# Fitting a nanobody to FlgA

How does a binder grip a surface where oily patches and charges sit side by side? This site on FlgA, a flagellar P-ring formation protein from Roseobacteraceae, mixes valines, alanines and glycines with acidic side chains. Covering the nonpolar parts can pay well, but any polar group buried along the way needs a partner to replace the water it loses.

The target: MRGAAFLLALAAGPGQADILVAARTIPAETVLAGDDVTVIGGRTPGALTRAEEAVGLEAAVALYAGRPIHAGDLVSPAVVDRNQIIPLVFSAAGLVITTEGRALDRGGPGDAIRVMNLASRTTITAVIDETGTGHVTN

The starting nanobody: EVQLVESGGGLVQPGGSLRLSCAASGGTLSKYAIGWFRQAPGKEREFVAAIYVEAGLAAYADSVKGRFTISADNSKNTAYLQMNSLKPEDTAVYYCAKNLRGRRYDWGQGTLVTVSS

This is the structural model for those sequences.
Amino acid sequence: MRGAAFLLALAAGPGQADILVAARTIPAETVLAGDDVTVIGGRTPGALTRAEEAVGLEAAVALYAGRPIHAGDLVSPAVVDRNQIIPLVFSAAGLVITTEGRALDRGGPGDAIRVMNLASRTTITAVIDETGTGHVTN
Amino acid sequence: EVQLVESGGGLVQPGGSLRLSCAASGGTLSKYAIGWFRQAPGKEREFVAAIYVEAGLAAYADSVKGRFTISADNSKNTAYLQMNSLKPEDTAVYYCAKNLRGRRYDWGQGTLVTVSS
């Protein structure tokens, strides 16, 4: 009798888990559409599990076909492209001063990016808001 | 790698205040932009506020300007979102995330804020 072969209490996972994978290889800086991702069975710690978590976000790194997509691979879609001329806002004590800068990095809302002040040619760091304006504190 | 955990959510009446915390472990916050985002049921995640911790530079969504304040305390390795004058429209799950030059986010499980009479 080979009953010992069935005494393996396989700790098969506690149930089916889903993971979100790239349906094709996707270059960095691509905003994901529904066709770019698919859900398969499996368990990968830290991987996304539903398409809704990824669609409409931007790949921060290249994604490879069949590989799990992690939350850290995705960022808010950029509202500022490299070399774009953007407003720079300096706020102090209720006074708002606006100038212009050239973005040196691509960025979305909440990102800290490098911006060149066009008048001084000095590179500064700005935090980008949802409209693409860079905020700088004196 | 730096991990972030949100806390401080709860039920509050309109006009009330809450302070959310974004505690970091596995590294320091100082080189990151730390952002708060929120997602109400059936809606897309939206930007709320961010701080570039090293320089203390902050940006806010228009819908929260004047009511919310983002800050960071390096000694506690924690970022905060002080939410005042809360409205029912602020009801959402709030997420913090780190970002370095637009590279990537690490999202936590979020903390629920309910603003209801």
């Amino acid at each position: 009798m080979r009953g010992a072969a069935f005494l393996l209490a396989l700790a098969a996972g506690p149930g089916q888990a889903d993971i979100l994978v790239a349906a094709r290889t996707i270059p960095a800086e691509t905003v994901l559409a529904g066709d770019d991702v698919t859900v398969i069975g499996g368990r990968t710690p830290g991987a996304l599990t539903r398409a809704e978590e990824a669609v409409g976000l931007e790949a921060a790194v290249a994604l490879y076909a069949g590989r799990p997509i992690h939350a850290g691979d995705l960022v808010s879609p950029a509202v500022v492209d490299r070399n774009q001329i953007i407003p720079l806002v300096f706020s102090a004590a209720g006074l708002v001063i606006t100038t212009e800068g050239r973005a040196l990095d691509r960025g979305g809302p909440g990102d800290a990016i490098r911006v060149m002040n066009l008048a001084s040619r000095t590179t500064i760091t700005a935090v980008i808001d949802e409209t693409g304006t860079g905020h700088v504190t004196n | 790698e730096v991990q972030l955990v949100e806390s401080g959510g709860g039920l509050v009446q309109p006009g009330g205040s809450l302070r959310l915390s974004c505690a970091a472990s596995g590294g320091t916050l100082s080189k990151y932009a730390i952002g708060w985002f929120r997602q109400a049921p059936g809606k897309e995640r939206e930007f709320v506020a961010a701080i570039y911790v090293e320089a203390g530079l902050a940006a806010y969504a228009d819908s929260v300007k004047g009511r919310f304040t983002i800050s960071a305390d390096n000694s506690k390795n924690t970022a905060y979102l002080q939410m005042n004058s809360l409205k029912p429209e602020d009801t959402a799950v709030y997420y913090c995330a780190k970002n370095l030059r637009g590279r990537r986010y690490d999202w936590g499980q979020g903390t629920l804020v309910t603003v209801s009479s």

Residues are numbered sequentially along each chain, without an antibody numbering scheme. All structures and binding outcomes here come from computation, not measurement. Each variant is built on, and compared with, the best design so far, called the reference.

## 1. G102I

G102I goes into CDR3, and the predicted verdict is a large loss. The glycine only grazes the target's V75 and D111, and with isoleucine there is no reliable placement of the binder. The loop may need glycine's flexibility or small size.

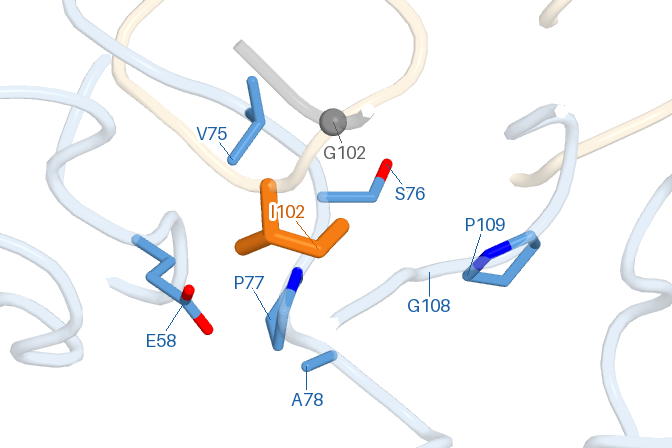
G102I (old residue gray, new orange, target blue) is laid onto the earlier pose near target E58, V75 and S76. Dashes in these pictures mark polar contacts in a single prediction; the text goes by what most predictions agree on, which may be fewer bonds.

## 2. Y52W

Predicted affinity following Y52W turns out much lower. This CDR2 tyrosine rests against the target's A112 and T125, while the tryptophan variant finds no convincing pose. The larger double ring may not fit against that strand surface.

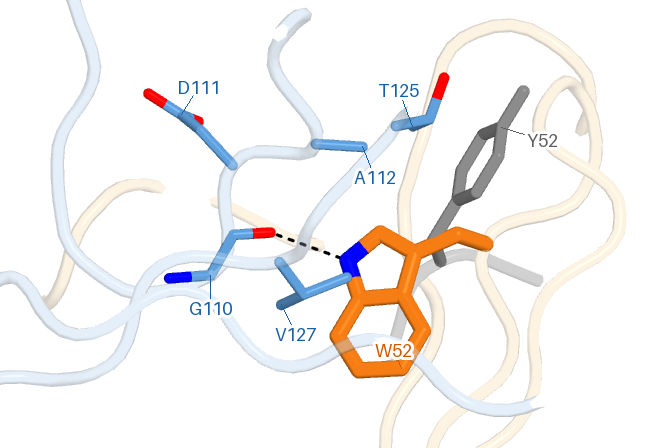
Y52W is shown with target A112, T125 and V127.

## 3. R101K and Y105S

With R101K and Y105S in CDR3, the binder is predicted to fall far behind the reference. R101 lies against the target's R114 despite their like charges, and Y105 covers target V75. Lysine keeps the charge and serine discards the ring, but the resulting pose is too uncertain to say which matters.

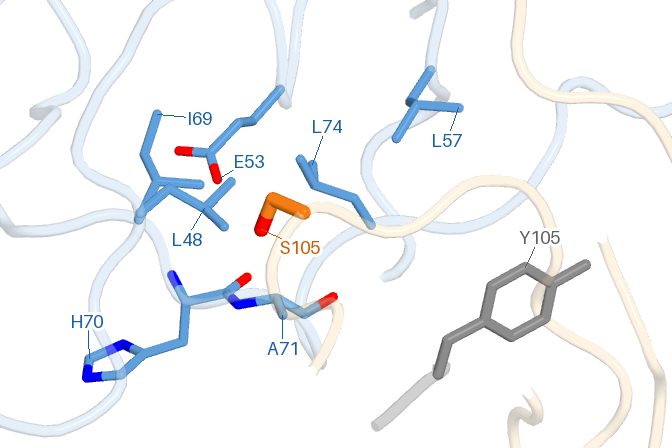
Y105S, with the variant laid onto the earlier pose, appears near target L57, A71 and L74.

## 4. Y105L

For Y105L alone, the computed verdict is a heavy loss. Leucine might seem a natural partner for the target's V75, yet the binder no longer docks in a well-defined way. Nonpolar character alone apparently cannot replace this tyrosine.

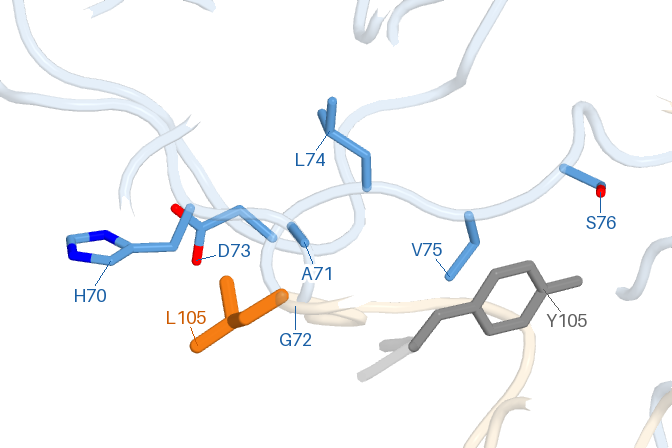
Y105L is overlaid on the earlier pose beside target L74, V75 and S76.

## 5. A59W and N99R

After A59W and N99R, modelled affinity drops sharply. A59 in CDR2 sits against the target's V127 and H135, and N99 in CDR3 hydrogen-bonds to target D111. Arginine could in principle pair with that aspartate, but no dependable pose emerges. Both mutations add bulk, so either could crowd the interface.

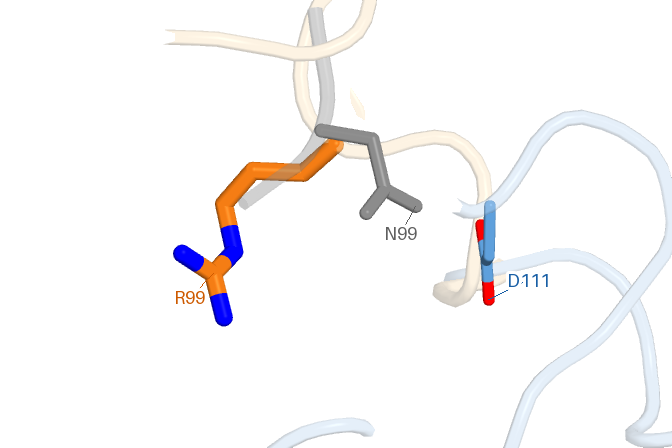
N99R is shown with target D111, the variant laid onto the earlier pose.

## 6. R103G

Carrying R103G, the binder is expected to underperform the reference. This CDR3 arginine only brushes the target's A60 and V75, yet removing it leaves the pose unresolved. Such light contacts do not explain the result.

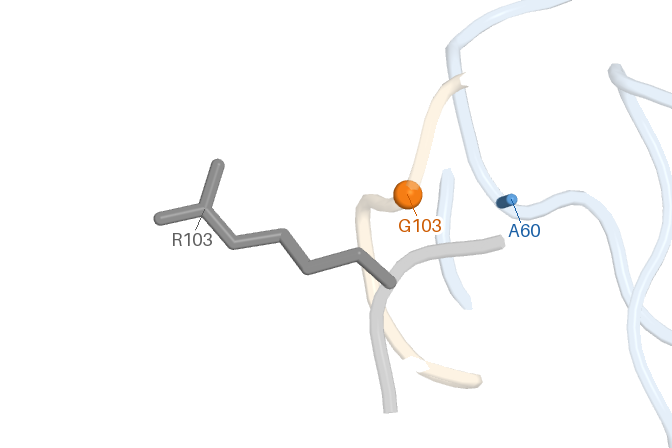
R103G is shown beside target A60.

## 7. A33V

A33V in CDR1 earns a predicted verdict of a large gain. Like the alanine, valine makes only glancing contact with the target's G110 and A112. The differences lie elsewhere in the binder: framework F37 meets target S76, Q39 hydrogen-bonds to the backbone of target E52, and E44 meets target G56, while Y52 loses touch with target A112.

Valine's extra bulk may settle the neighboring loops and help the framework engage, though that is an inference. A33V is carried forward into the new reference.

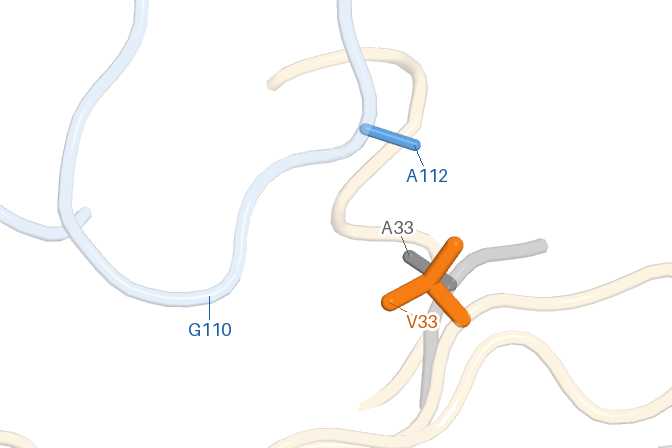
A33V is shown with target G110 and A112.

## 8. L100I and Y105K

Computed affinity following L100I and Y105K is far lower. In the new reference, CDR3's L100 lies against the target's G110, while Y105 contacts target V75, S76 and D111 and hydrogen-bonds to the last two. The variant has no trustworthy pose. Lysine offers a charge for D111 but no ring, and isoleucine branches closer to the backbone; their effects cannot be separated.

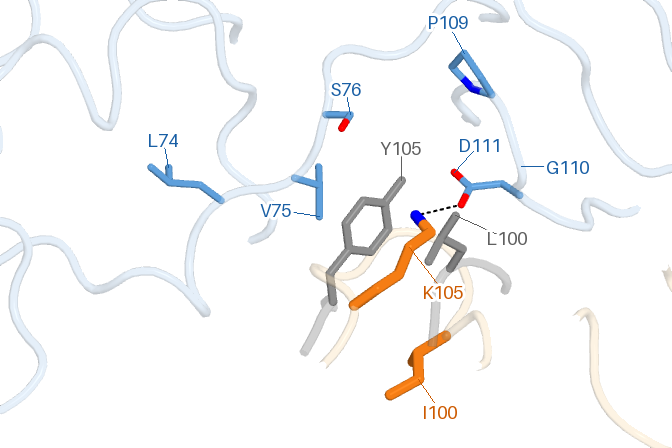
Y105K and L100I are shown with target V75, S76, G110 and D111.

## 9. Y52F and L100S

With Y52F and L100S in place, the binder is predicted to trail the reference badly. Phenylalanine keeps the contact with the target's T125, and serine keeps the one with target G110, even adding a hydrogen bond to its backbone. However, binder R104 leaves target V61 and binder Y105 no longer nestles against S76. The new bond may not make up for a looser CDR3, though either mutation could be responsible.

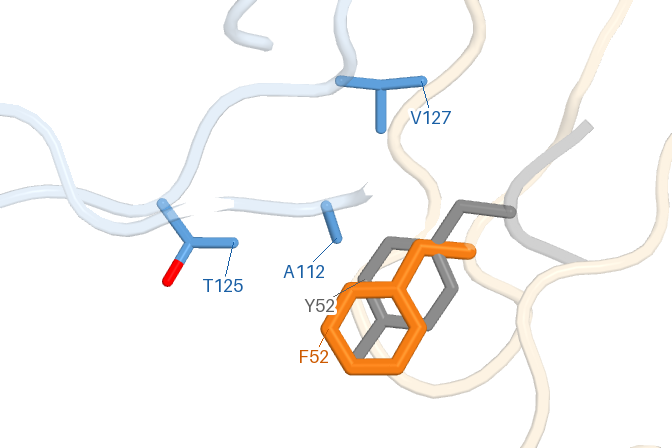
Y52F is shown with target A112, T125 and V127.

## 10. Y105N

The predicted verdict on Y105N is a steep loss. Asparagine can form hydrogen bonds, but it gives up tyrosine's contacts with the target's V75, S76 and D111 and merely skims A71 and G72. Binder R104 also loses target V61, and binder W107 loses its hydrogen bonds to the backbone of target A71 and L74. Asparagine is probably too short to anchor the loop.

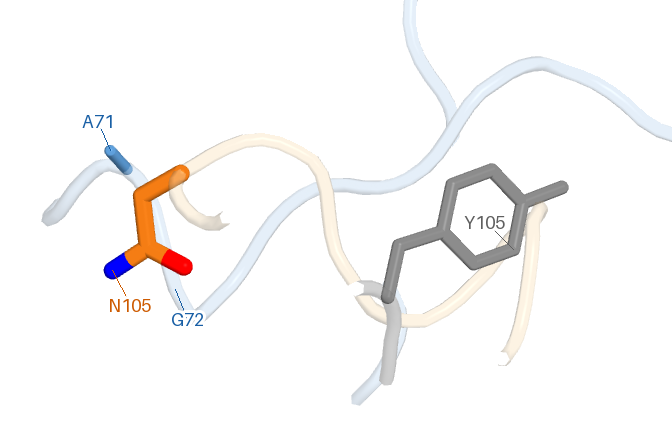
Y105N appears near target A71 and G72, with the old binder laid onto the new pose.

## 11. R103T and Y105F

Affinity after R103T and Y105F is predicted to be much weaker. In the reference, R103 forms salt bridges with the target's E58 and D111 and hydrogen-bonds to the backbone of S76, despite the like charge of target R106 nearby. Threonine cannot form salt bridges, and phenylalanine lacks tyrosine's hydroxyl. The binder adopts a different pose, with F105 against target A93 and L95 and T103 just reaching A93.

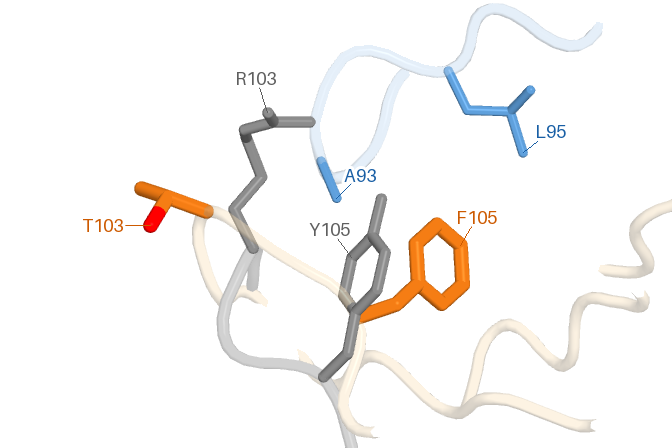
R103T and Y105F are shown near target A93 and L95, with the old binder laid onto the new pose.

## 12. A59W and R101K

With A59W and R101K together, the modelled binder falls well short of the reference. A59 adjoins the target's V127 and H135, while R101 now contacts target A112 and hydrogen-bonds to T125. No clear pose survives. Tryptophan may be too large, or lysine may fail to reproduce arginine's contacts.

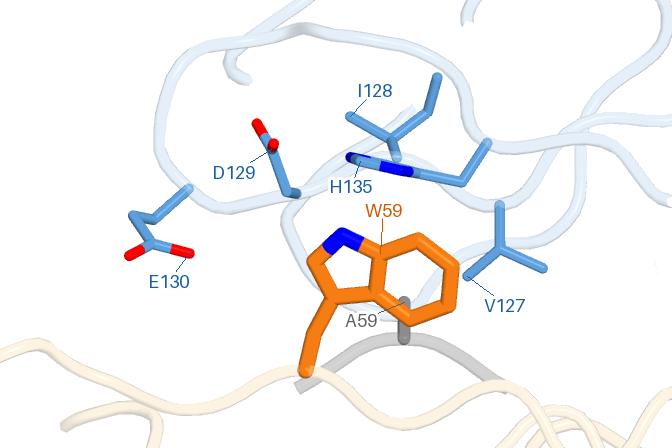
A59W is shown with target V127, D129 and H135.

## 13. L57I and A58L

L57I and A58L in CDR2 bring a predicted gain. Isoleucine keeps leucine's contacts with the target's V127, H135 and V136 and adds T125, and binder Y52 regains target A112. Position 58 only grazes target H135, before and after. Isoleucine's branching may suit this strand surface, but neither mutation is tested alone, so they share the credit. Both join A33V in the reference.

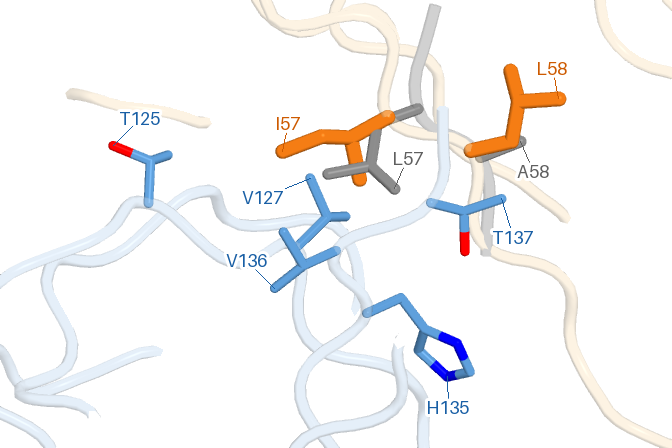
L57I and A58L are shown with target T125, V127, H135 and V136.

## 14. R103G and Y105A

Expected affinity following R103G and Y105A is far lower. The salt bridges to the target's E58 and D111 vanish along with the tyrosine's hydrogen bonds, leaving faint contacts with target L74 and A71. The pose shifts: binder G56 gains a backbone hydrogen bond to target T137, but framework F37, Q39 and E44 lose their partners. CDR3 seems to help hold the framework in position.

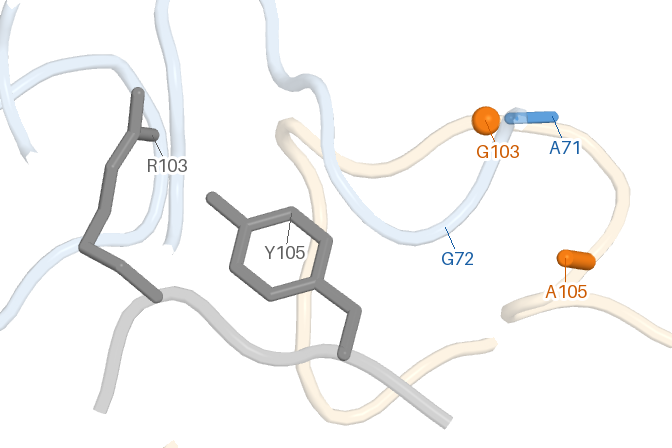
R103G and Y105A appear near target A71 and G72, with the old binder laid onto the new pose.

## 15. A59P and Y105N

With A59P and Y105N in place, the binder is predicted to do much worse than the reference. A59 touches the target's H135 and Y105 engages V75, S76 and D111, but the variant cannot be placed with confidence. Proline may distort the backbone, though Y105N was already costly by itself in the previous reference.

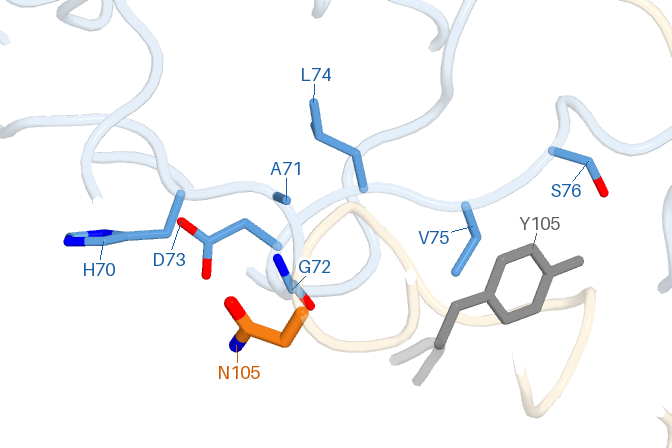
Y105N is overlaid on the earlier pose near target A71, V75 and S76.

## 16. Y105R

For Y105R, the computed verdict is a large loss. Arginine could in principle bridge to the target's D111, yet it leaves V75, S76 and D111 and only skirts A71. The framework contacts of F37, Q39 and E44 go too. Length and a complementary charge appear to be poor substitutes for a rigid ring tipped with a hydroxyl.

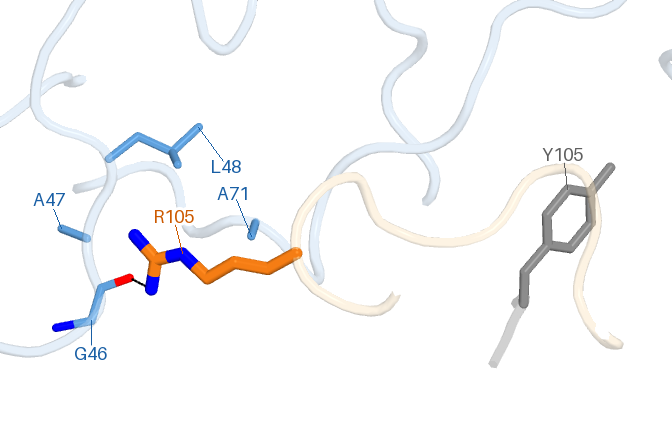
Y105R is shown near target L48 and A71, with the old binder laid onto the new pose.

## 17. Y105F

Predicted affinity following Y105F turns out much lower. Only the hydroxyl is removed, yet the ring keeps no stable contact with the target. The pose shifts, and binder R101 forms salt bridges with target E58 and D111, near R106, while F37, Q39 and E44 disengage. This suggests that tyrosine's hydrogen bonds to target S76 and D111 help seat the whole binder.

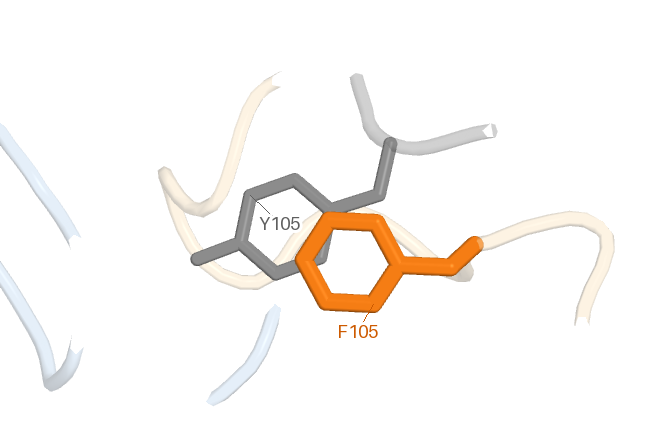
Y105F is shown with the old binder laid onto the new pose and no target residue close enough to draw.

## What this target wants

The best design is variant 13, carrying A33V, L57I and A58L. It is predicted to bind far better than the start, with a confidently modelled interface.

Its sequence: EVQLVESGGGLVQPGGSLRLSCAASGGTLSKYVIGWFRQAPGKEREFVAAIYVEAGILAYADSVKGRFTISADNSKNTAYLQMNSLKPEDTAVYYCAKNLRGRRYDWGQGTLVTVSS

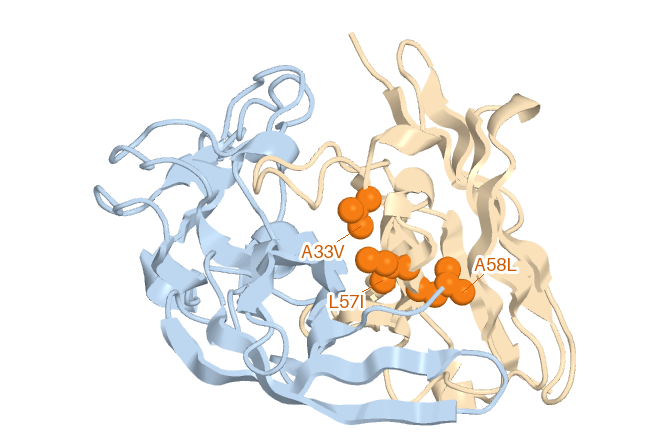
The final complex shows the target in pale blue, the binder in pale orange and the mutated side chains as orange spheres.

In CDR3, the predictions favor tyrosine at 105, with its ring against the target's V75 and hydrogen bonds to S76 and D111. Every variant that replaces it fares much worse. They also favor arginine at 103, whose long, positive side chain reaches target E58 and D111.

Across the target's strands, they favor close nonpolar packing: Y52 against A112, T125 and V127, and I57, introduced together with L58, against T125, V127, H135 and V136. Valine is preferred to alanine at binder position 33, apparently for indirect reasons. The framework contributes too, with F37, Q39, E44, R45 and F47 all in contact and W107 hydrogen-bonding to the backbone of target A71 and L74.

The predictions argue against tryptophan at 52, isoleucine at 102, and trading away the side chains at 103 or 105. Mutations at 59, 99, 100 and 101 appear only in unfavorable pairs, so their individual costs remain unknown.